The target was primosomal replication protein N from Sutterellaceae.

Target sequence: MTETTKACGINTLAISGVVVEARELRYTPGGIPVWEGRLHHTAEVFEAGAVRKLEFDFPAIAFAEAALALAKTATGKAIQIKGFLSPRSVKTQRLVVHITEFKN

Starting minibinder sequence: SSSSEDYDGLSPADLMIHLKASAAYMVRSNGGEMKTSQFVRLARKKGLAEKVVRVLAAAFREVYGDDDDG

Predicted structure:
């Protein structure tokens, strides 16, 4: 397995959800605001010739201006997000959605 | 600045990715093209601490290149 200092992969996603939980805003040691929450996703997708219903919660995290803006978003509000997937920490396989932008 | 903040799980590399993404989003949300000085003023208006504004502005410059407001 070879890692380089220049990763060239694609890691972007767009998904919608309803904010069902939001942690009180926290901050990094450098003072960067951090928003953590959970979104509830529902969708019908077409896959392999069939409609599949999706319904699940996913954890999401945001930083800086996005975190401040999400902190003003009411629980129960539907949003559309863009972002990327990353492990919650360097030593886990649990993924979290990193929100880089959202729309109400 | 506080010591022992609640959140310390973000690596420096991931932090920079987020700061670059945040900068790009802020620019797009504000109508696109923006000089560094305008970006700094916007970041301050959002309520970000000055030390956060500095690192966010650095990320902005990496994404959009250096410029000068005149």
């Amino acid at each position: 397995m070879t890692e380089t200092t220049k990763a060239c992969g694609i890691n972007t996603l767009a998904i919608s959800g309803v904010v069902v939980e939001a942690r009180e805003l926290r901050y990094t040691p450098g003072g960067i605001p951090v928003w953590e929450g959970r979104l509830h996703h529902t969708a019908e997708v077409f896959e392999a010739g069939a409609v599949r219903k999706l319904e699940f919660d996913f954890p999401a995290i945001a930083f800086a201006e996005a975190a401040l803006a999400l902190a003003k978003t009411a629980t129960g509000k539907a949003i559309q997000i863009k972002g990327f997937l990353s492990p919650r920490s360097v030593k886990t396989q649990r993924l979290v959605v990193h929100i880089t932008e959202f729309k109400n | 600045s506080s010591s022992s903040e609640d959140y310390d799980g973000l690596s420096p590399a991931d932090l920079m990715i987020h700061l670059k993404a945040s900068a790009a989003y802020m620019v797009r949300s504000n109508g696109g093209e923006m000089k560094t000085s305008q970006f700094v003023r916007l970041a301050r208006k959002k309520g970000l601490a000055e030390k956060v504004v500095r690192v966010l502005a650095a990320a902005f410059r990496e994404v959009y290149g250096d410029d000068d407001d005149g």

All structures and binding outcomes below were computed, and none was measured in an experiment.

## Trial 1: Asp14Gln

Asp14, in the binder's first helix, only grazed the target's Ser86. Replacing it with glutamine was predicted to leave binding about the same. Gln14 found no stable partner, and the binder's Tyr7 lost its packing against target Glu36. The negative charge at position 14 therefore seemed dispensable. The starting design remained the incumbent, the best so far and the basis for the next edit.

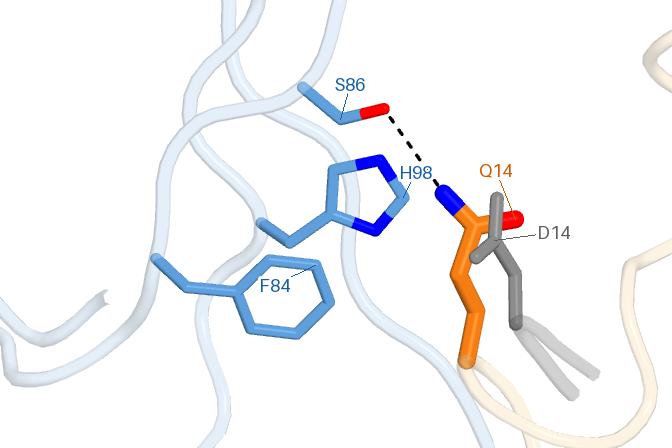
Asp14Gln, with the old side chain in gray, the new one in orange, and target Phe84, Ser86 and His98 in blue. The close-ups each come from a single predicted structure, whose polar contacts are dashed; the description keeps to bonds found in a majority of the models.

## Trial 2: Tyr25Met

Binder Tyr25, also in helix 1, rested against target Glu101 and was changed to methionine. The edit was predicted to boost binding greatly, and this variant became the incumbent.

Met25 packed against target Glu65, Ala66 and Phe102. Elsewhere in the binder, Ser22 gained hydrogen bonds to the backbone of target Phe63 and Glu65, and Asp14 came to rest on target Phe84. Two contacts went away, binder Tyr7 with target Arg26 and binder Leu48 with target Ala64. The slim, flexible methionine probably fitted where the rigid ring could not, letting the helix settle more favorably.

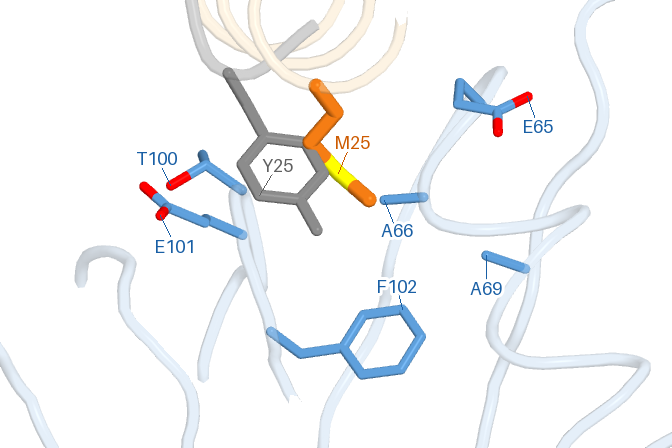
Tyr25Met among target Glu65, Ala66, Glu101 and Phe102.

## Trial 3: Arg28Tyr

Tyrosine replaced Arg28, a helix 1 residue that formed a salt bridge with target Glu101. Predicted binding diminished sharply. The variant could not be placed reliably on the target, so its contacts were unknown. Losing the charge pair was a likely cause, perhaps compounded by the difficulty of fitting a stiff aromatic ring there.

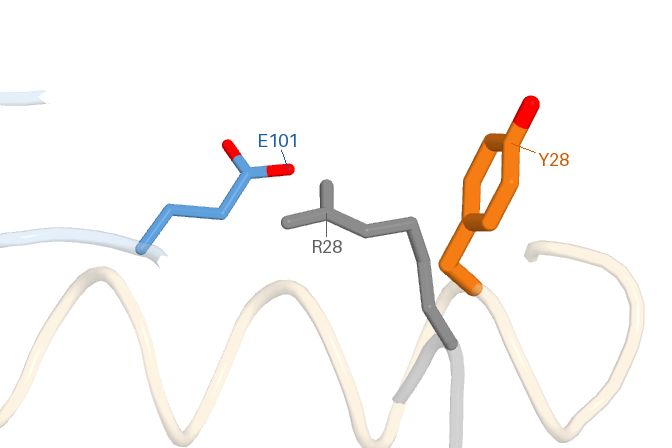
Arg28Tyr beside target Glu101, with the variant laid onto the incumbent's pose.

## Trial 4: Lys46Arg

In the binder's second helix, Lys46 both packed against target Glu65 and formed a salt bridge with it. Swapping it for arginine was predicted to diminish binding. Arg46 kept the salt bridge but lost the packing, which suggested that charge was only part of lysine's contribution. The broad guanidinium group may have been unable to pair with the glutamate while keeping the rest of the side chain snug.

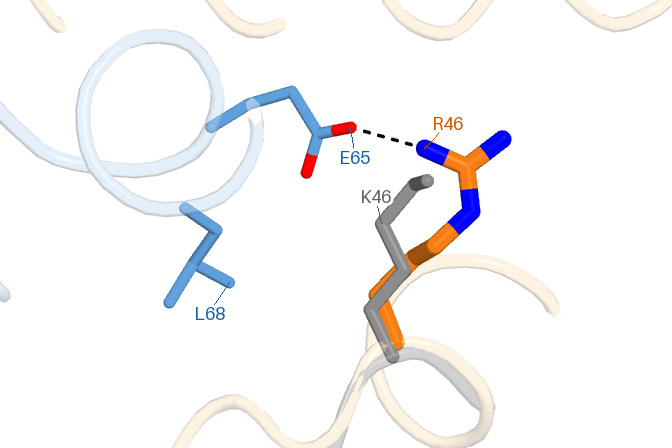
Lys46Arg with target Glu65 and Leu68.

## Trial 5: Val52Tyr

Val52, in binder helix 3, sat against target Gly31 and Ile32. With tyrosine in its place, binding was predicted to diminish greatly, and no trustworthy model of the complex emerged. Because glycine has no side chain, the valine probably lay close to the target's backbone, leaving little room for a large ring.

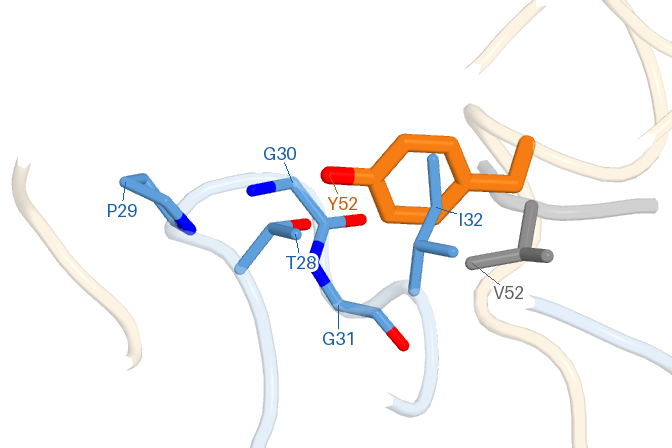
Val52Tyr overlaid on the incumbent's pose, near target Gly30, Gly31 and Ile32.

## Trial 6: His18Tyr

His18 in helix 1 touched target Phe63, Phe84 and His98, and also hydrogen-bonded to His98. The edit exchanged it for another aromatic residue, tyrosine. Modelled binding diminished steeply, and the binder's position became uncertain. Tyrosine is longer and carries its polar group farther out, so it probably could not reproduce histidine's combination of fit and hydrogen bonding.

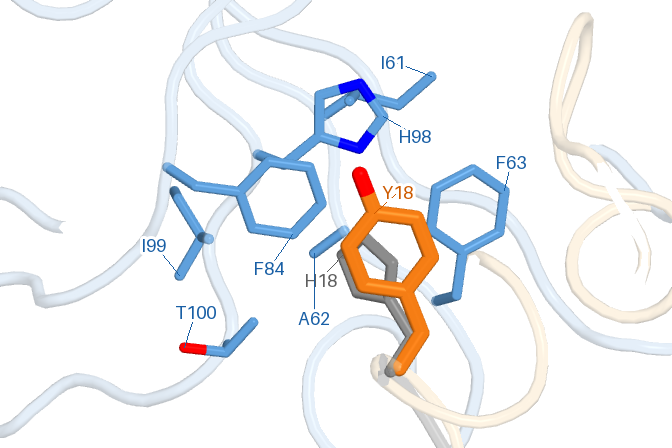
His18Tyr laid onto the incumbent's pose, among target Phe63, Phe84 and His98.

## Trial 7: Leu19Lys

Leu19 of helix 1, which made only glancing contact with target Ile32 and Ala64, became lysine. The prediction was for greatly diminished binding, with no dependable arrangement of the two chains. Such light contacts did not explain so large an effect. The new charge may have been poorly solvated there, or the leucine may have supported the binder's own fold.

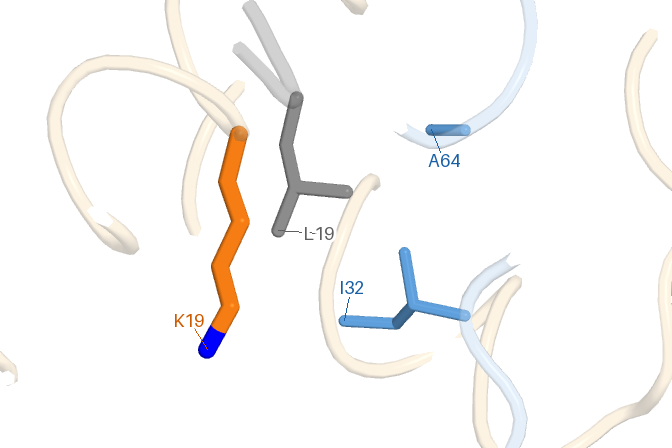
Leu19Lys near target Ile32 and Ala64.

## Trial 8: Asp14Ile

In the incumbent, binder Asp14 lay against target Phe84. An isoleucine here was predicted to diminish binding severely, and the complex could not be modelled with confidence. Glutamine had been tolerated in the starting design, so loss of charge alone was an unlikely explanation. The position may have needed a polar residue, or had no room for branching close to the backbone.

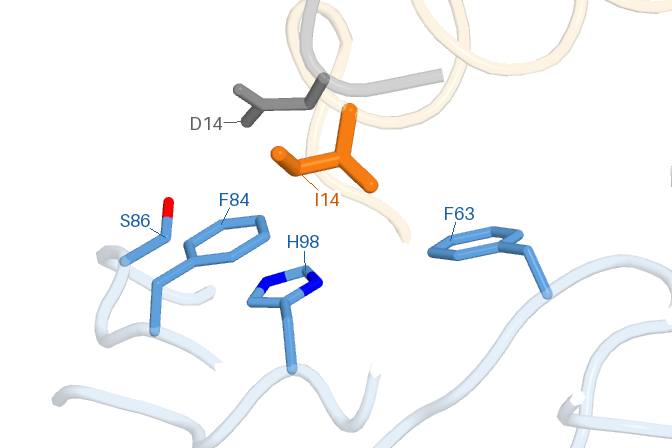
Asp14Ile with target Phe63, Phe84, Ser86 and His98.

## Trial 9: Arg28Glu

This edit reversed the charge of binder Arg28, the salt-bridge partner of target Glu101. Binding was expected to diminish. Glu28 made no lasting contact with the target, as might be expected of one acid near another. Both replacements at this position pointed to the value of the salt bridge, although the greater loss with tyrosine implied that shape mattered too.

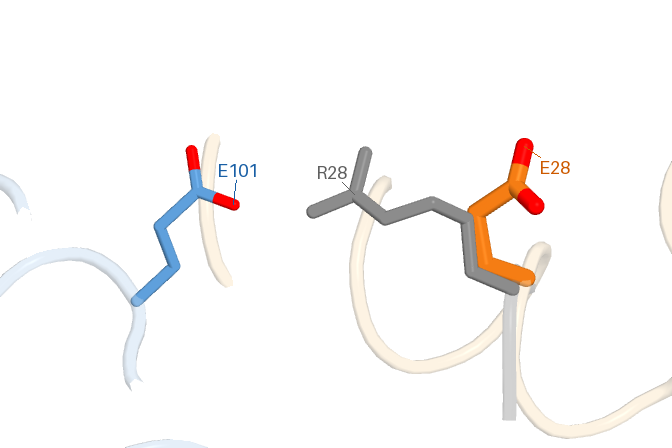
Arg28Glu alongside target Glu101.

## Trial 10: Val52Glu

Glutamate took the place of binder Val52, which had packed against target Gly31 and Ile32. Computed binding diminished by a wide margin, and no reliable placement was found. A carboxylate is costly to strip of water against a nonpolar patch. Taken with the tyrosine result, this suggested a preference for a compact hydrophobic side chain.

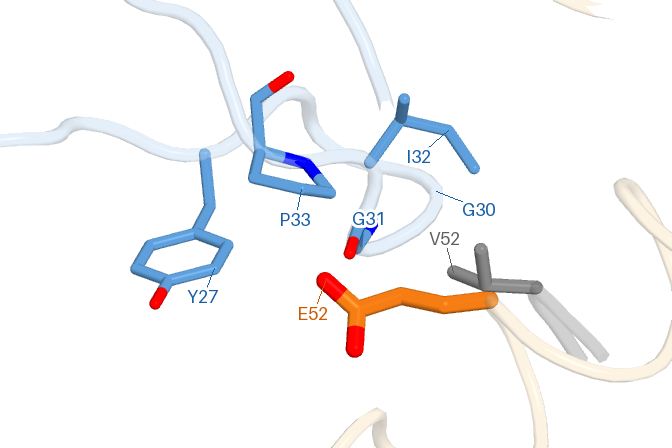
Val52Glu near target Gly31, Ile32 and Pro33.

## Trial 11: Leu15Phe

Leu15 in helix 1 leaned on target Ile32 and was enlarged to phenylalanine. This was predicted to diminish binding heavily. Phe15 still touched Ile32 and also reached target Phe63, so the contacts alone did not account for the result. Possibly the ring crowded a space that leucine had filled comfortably.

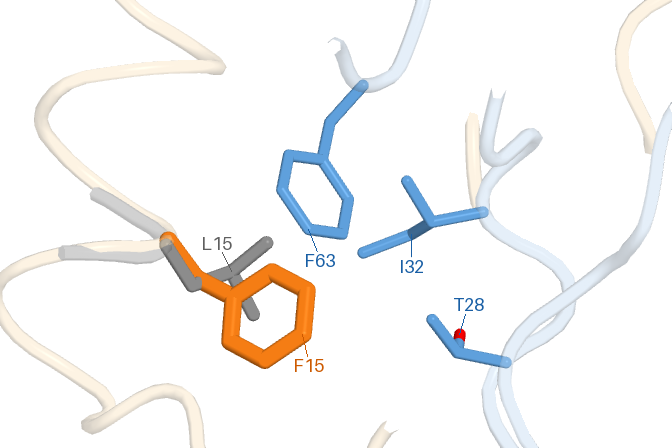
Leu15Phe with target Thr28, Ile32 and Phe63.

## Trial 12: Leu10Met

Leu10, in the loop before binder helix 1, packed against target Phe63. When it became methionine, predicted binding was much diminished. Met10 kept the Phe63 contact, and binder Tyr7 regained its contact with target Arg26, leaving no obvious cause. One possibility was that branched leucine covered the ring better, with less flexibility to give up on binding.

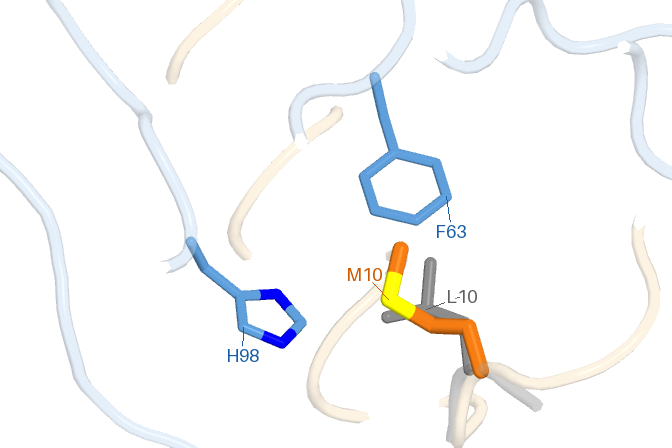
Leu10Met beside target Phe63 and His98.

## Trial 13: His18Ser

Serine replaced binder His18, which had nestled among target Phe63, Phe84 and His98 and hydrogen-bonded to the last. The edit was predicted to diminish binding drastically, and it left the complex poorly defined. Serine is polar but was probably too short to fill the site or reach His98. With both a larger and a smaller residue disfavored, histidine appeared closely matched to this aromatic cluster.

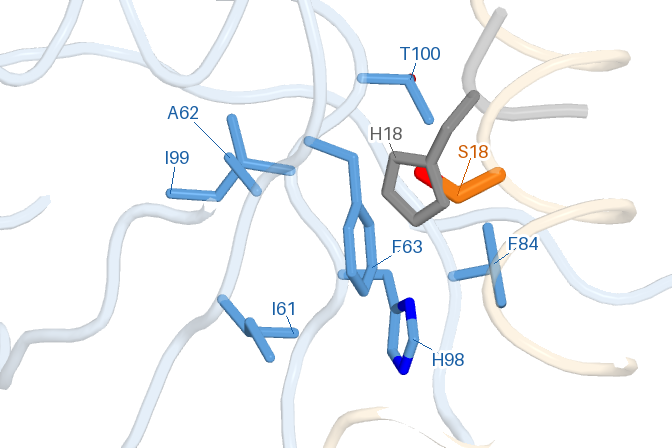
His18Ser among target Phe63, Phe84, His98 and Thr100.

## Trial 14: Tyr7Asn

Tyr7, in the binder's N-terminal loop, rested on target Ile61 in the incumbent. Changing it to asparagine greatly diminished predicted binding, and the model gave no credible position for the binder. A small polar amide probably could not replace the ring's broad packing surface, which may have anchored the loop on the target's strand.

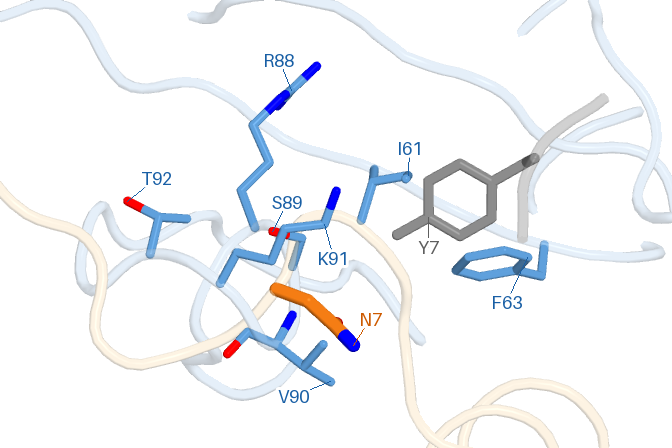
Tyr7Asn superposed on the incumbent's pose, with target residues including Ile61 and Phe63.

## Trial 15: Lys46Leu

Binder Lys46, with its packing and salt bridge to target Glu65, was changed to leucine. Binding was predicted to diminish sharply. Leu46 still packed against Glu65 but could not pair with its charge. Binder Ser22 also lost its hydrogen bonds to the backbone of target Phe63 and Ala66, and binder Met25 lost contact with Glu65.

Arginine had kept only the salt bridge and leucine only the packing. Lysine supplied both, which may also have helped hold helix 1 in place.

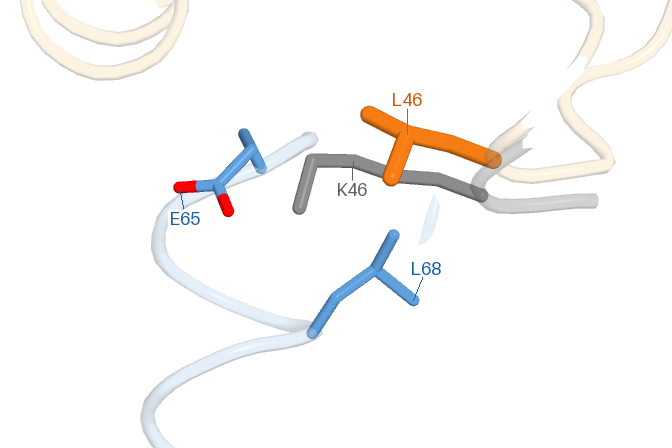
Lys46Leu next to target Glu65 and Leu68.

## Trial 16: Val55Gln

Val55 in binder helix 3 had no consistent contact with the target and was replaced by glutamine. The edit was predicted to boost binding, and the variant, which also carried Tyr25Met, became the incumbent. Gln55 merely brushed target Ile32, too little to explain the gain. Glutamine favors helices more than valine does and suits a partly exposed position, so the benefit may have been indirect.

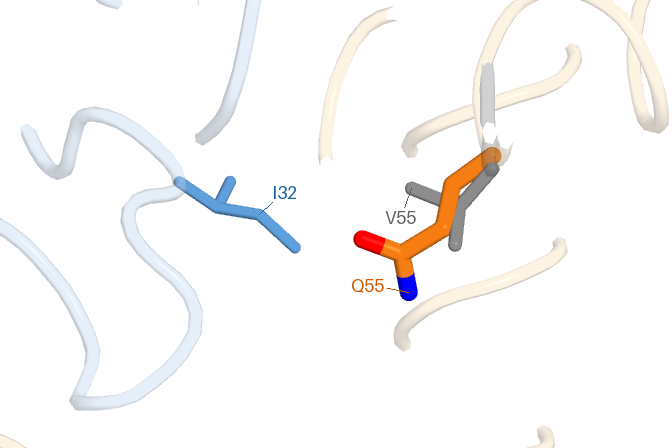
Val55Gln near target Ile32.

## Trial 17: Met26Val

Met26 in helix 1 lay against target Glu65. Shortening it to valine was predicted to diminish binding greatly relative to the new incumbent. Val26 still touched Glu65, but binder Ser22 lost its hydrogen bond to the backbone of target Ala66. The short, branched side chain may have shifted how this stretch of helix sat on the target.

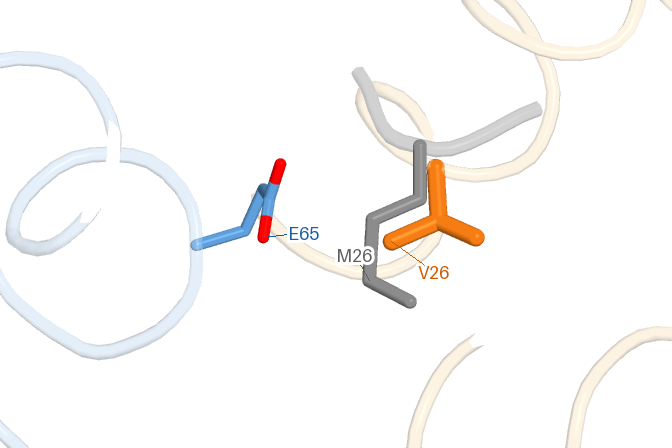
Met26Val beside target Glu65.

## Trial 18: Ser22Tyr

Ser22 in helix 1 hydrogen-bonded to the backbone of target Phe63, Glu65 and Ala66, and packed against Glu65. With tyrosine there, modelled binding diminished severely, and no convincing complex was obtained. Although both residues carry a hydroxyl, tyrosine holds it beyond a bulky ring, which probably prevented the close approach that those bonds required.

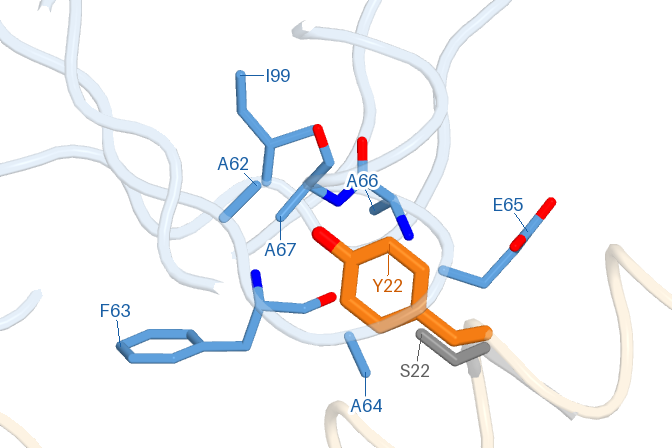
Ser22Tyr laid onto the incumbent's pose, by target Phe63, Ala64, Glu65 and Ala66.

## The best design and what the predictions favor

The best design of the series was Tyr25Met/Val55Gln. It was predicted to bind far better than the start, and its interface was modelled with confidence.

Final sequence: SSSSEDYDGLSPADLMIHLKASAAMMVRSNGGEMKTSQFVRLARKKGLAEKVVRQLAAAFREVYGDDDDG

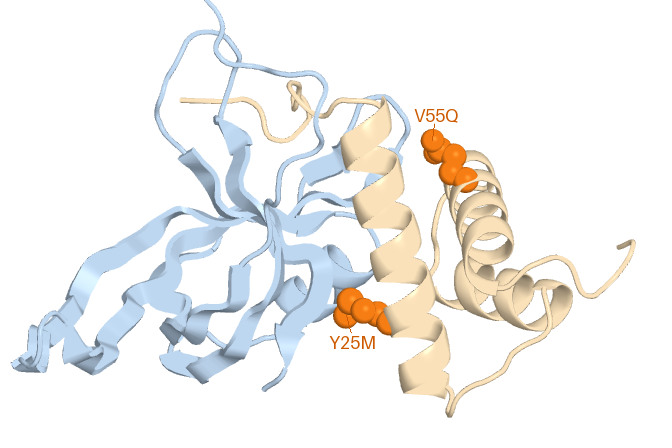
The whole final complex, with the target in pale blue, the binder in pale orange, and the binder's Met25 and Gln55 side chains as orange spheres.

The predictions favor a binder whose first helix carries most of the interface with closely fitted side chains. Position 18 calls for histidine among target Phe63, Phe84 and His98. Position 22 calls for a small hydrogen-bonding residue, serine, against the target backbone at Phe63, Glu65 and Ala66. Flexible methionines suit position 25, which reaches target Glu65, Ala66, Glu101 and Phe102, and position 26, beside Glu65.

Around this center, the models favor positive partners for two target glutamates: binder Arg28 for Glu101, and Lys46, in preference to arginine, for Glu65. The target's nonpolar surface is covered by binder Tyr7 on Ile61 and Phe63, Leu10 on Phe63, Leu15 on Ile32, and a compact Val52 on Gly31 and Ile32. Binder Leu48 also lies on target Pro33 and Leu68, though it was never varied. Polar side chains appear to suit binder positions 14 and 55.

The predictions argue against bulky rings at binder positions 15, 22, 25 and 52, a larger or smaller substitute for His18, lysine at 19, glutamate at 52, isoleucine at 14, and loss of the Tyr7 ring or either salt bridge. They also counsel caution with mild-looking hydrophobic swaps, since Leu10Met and Met26Val each kept their target partner and still greatly diminished predicted binding.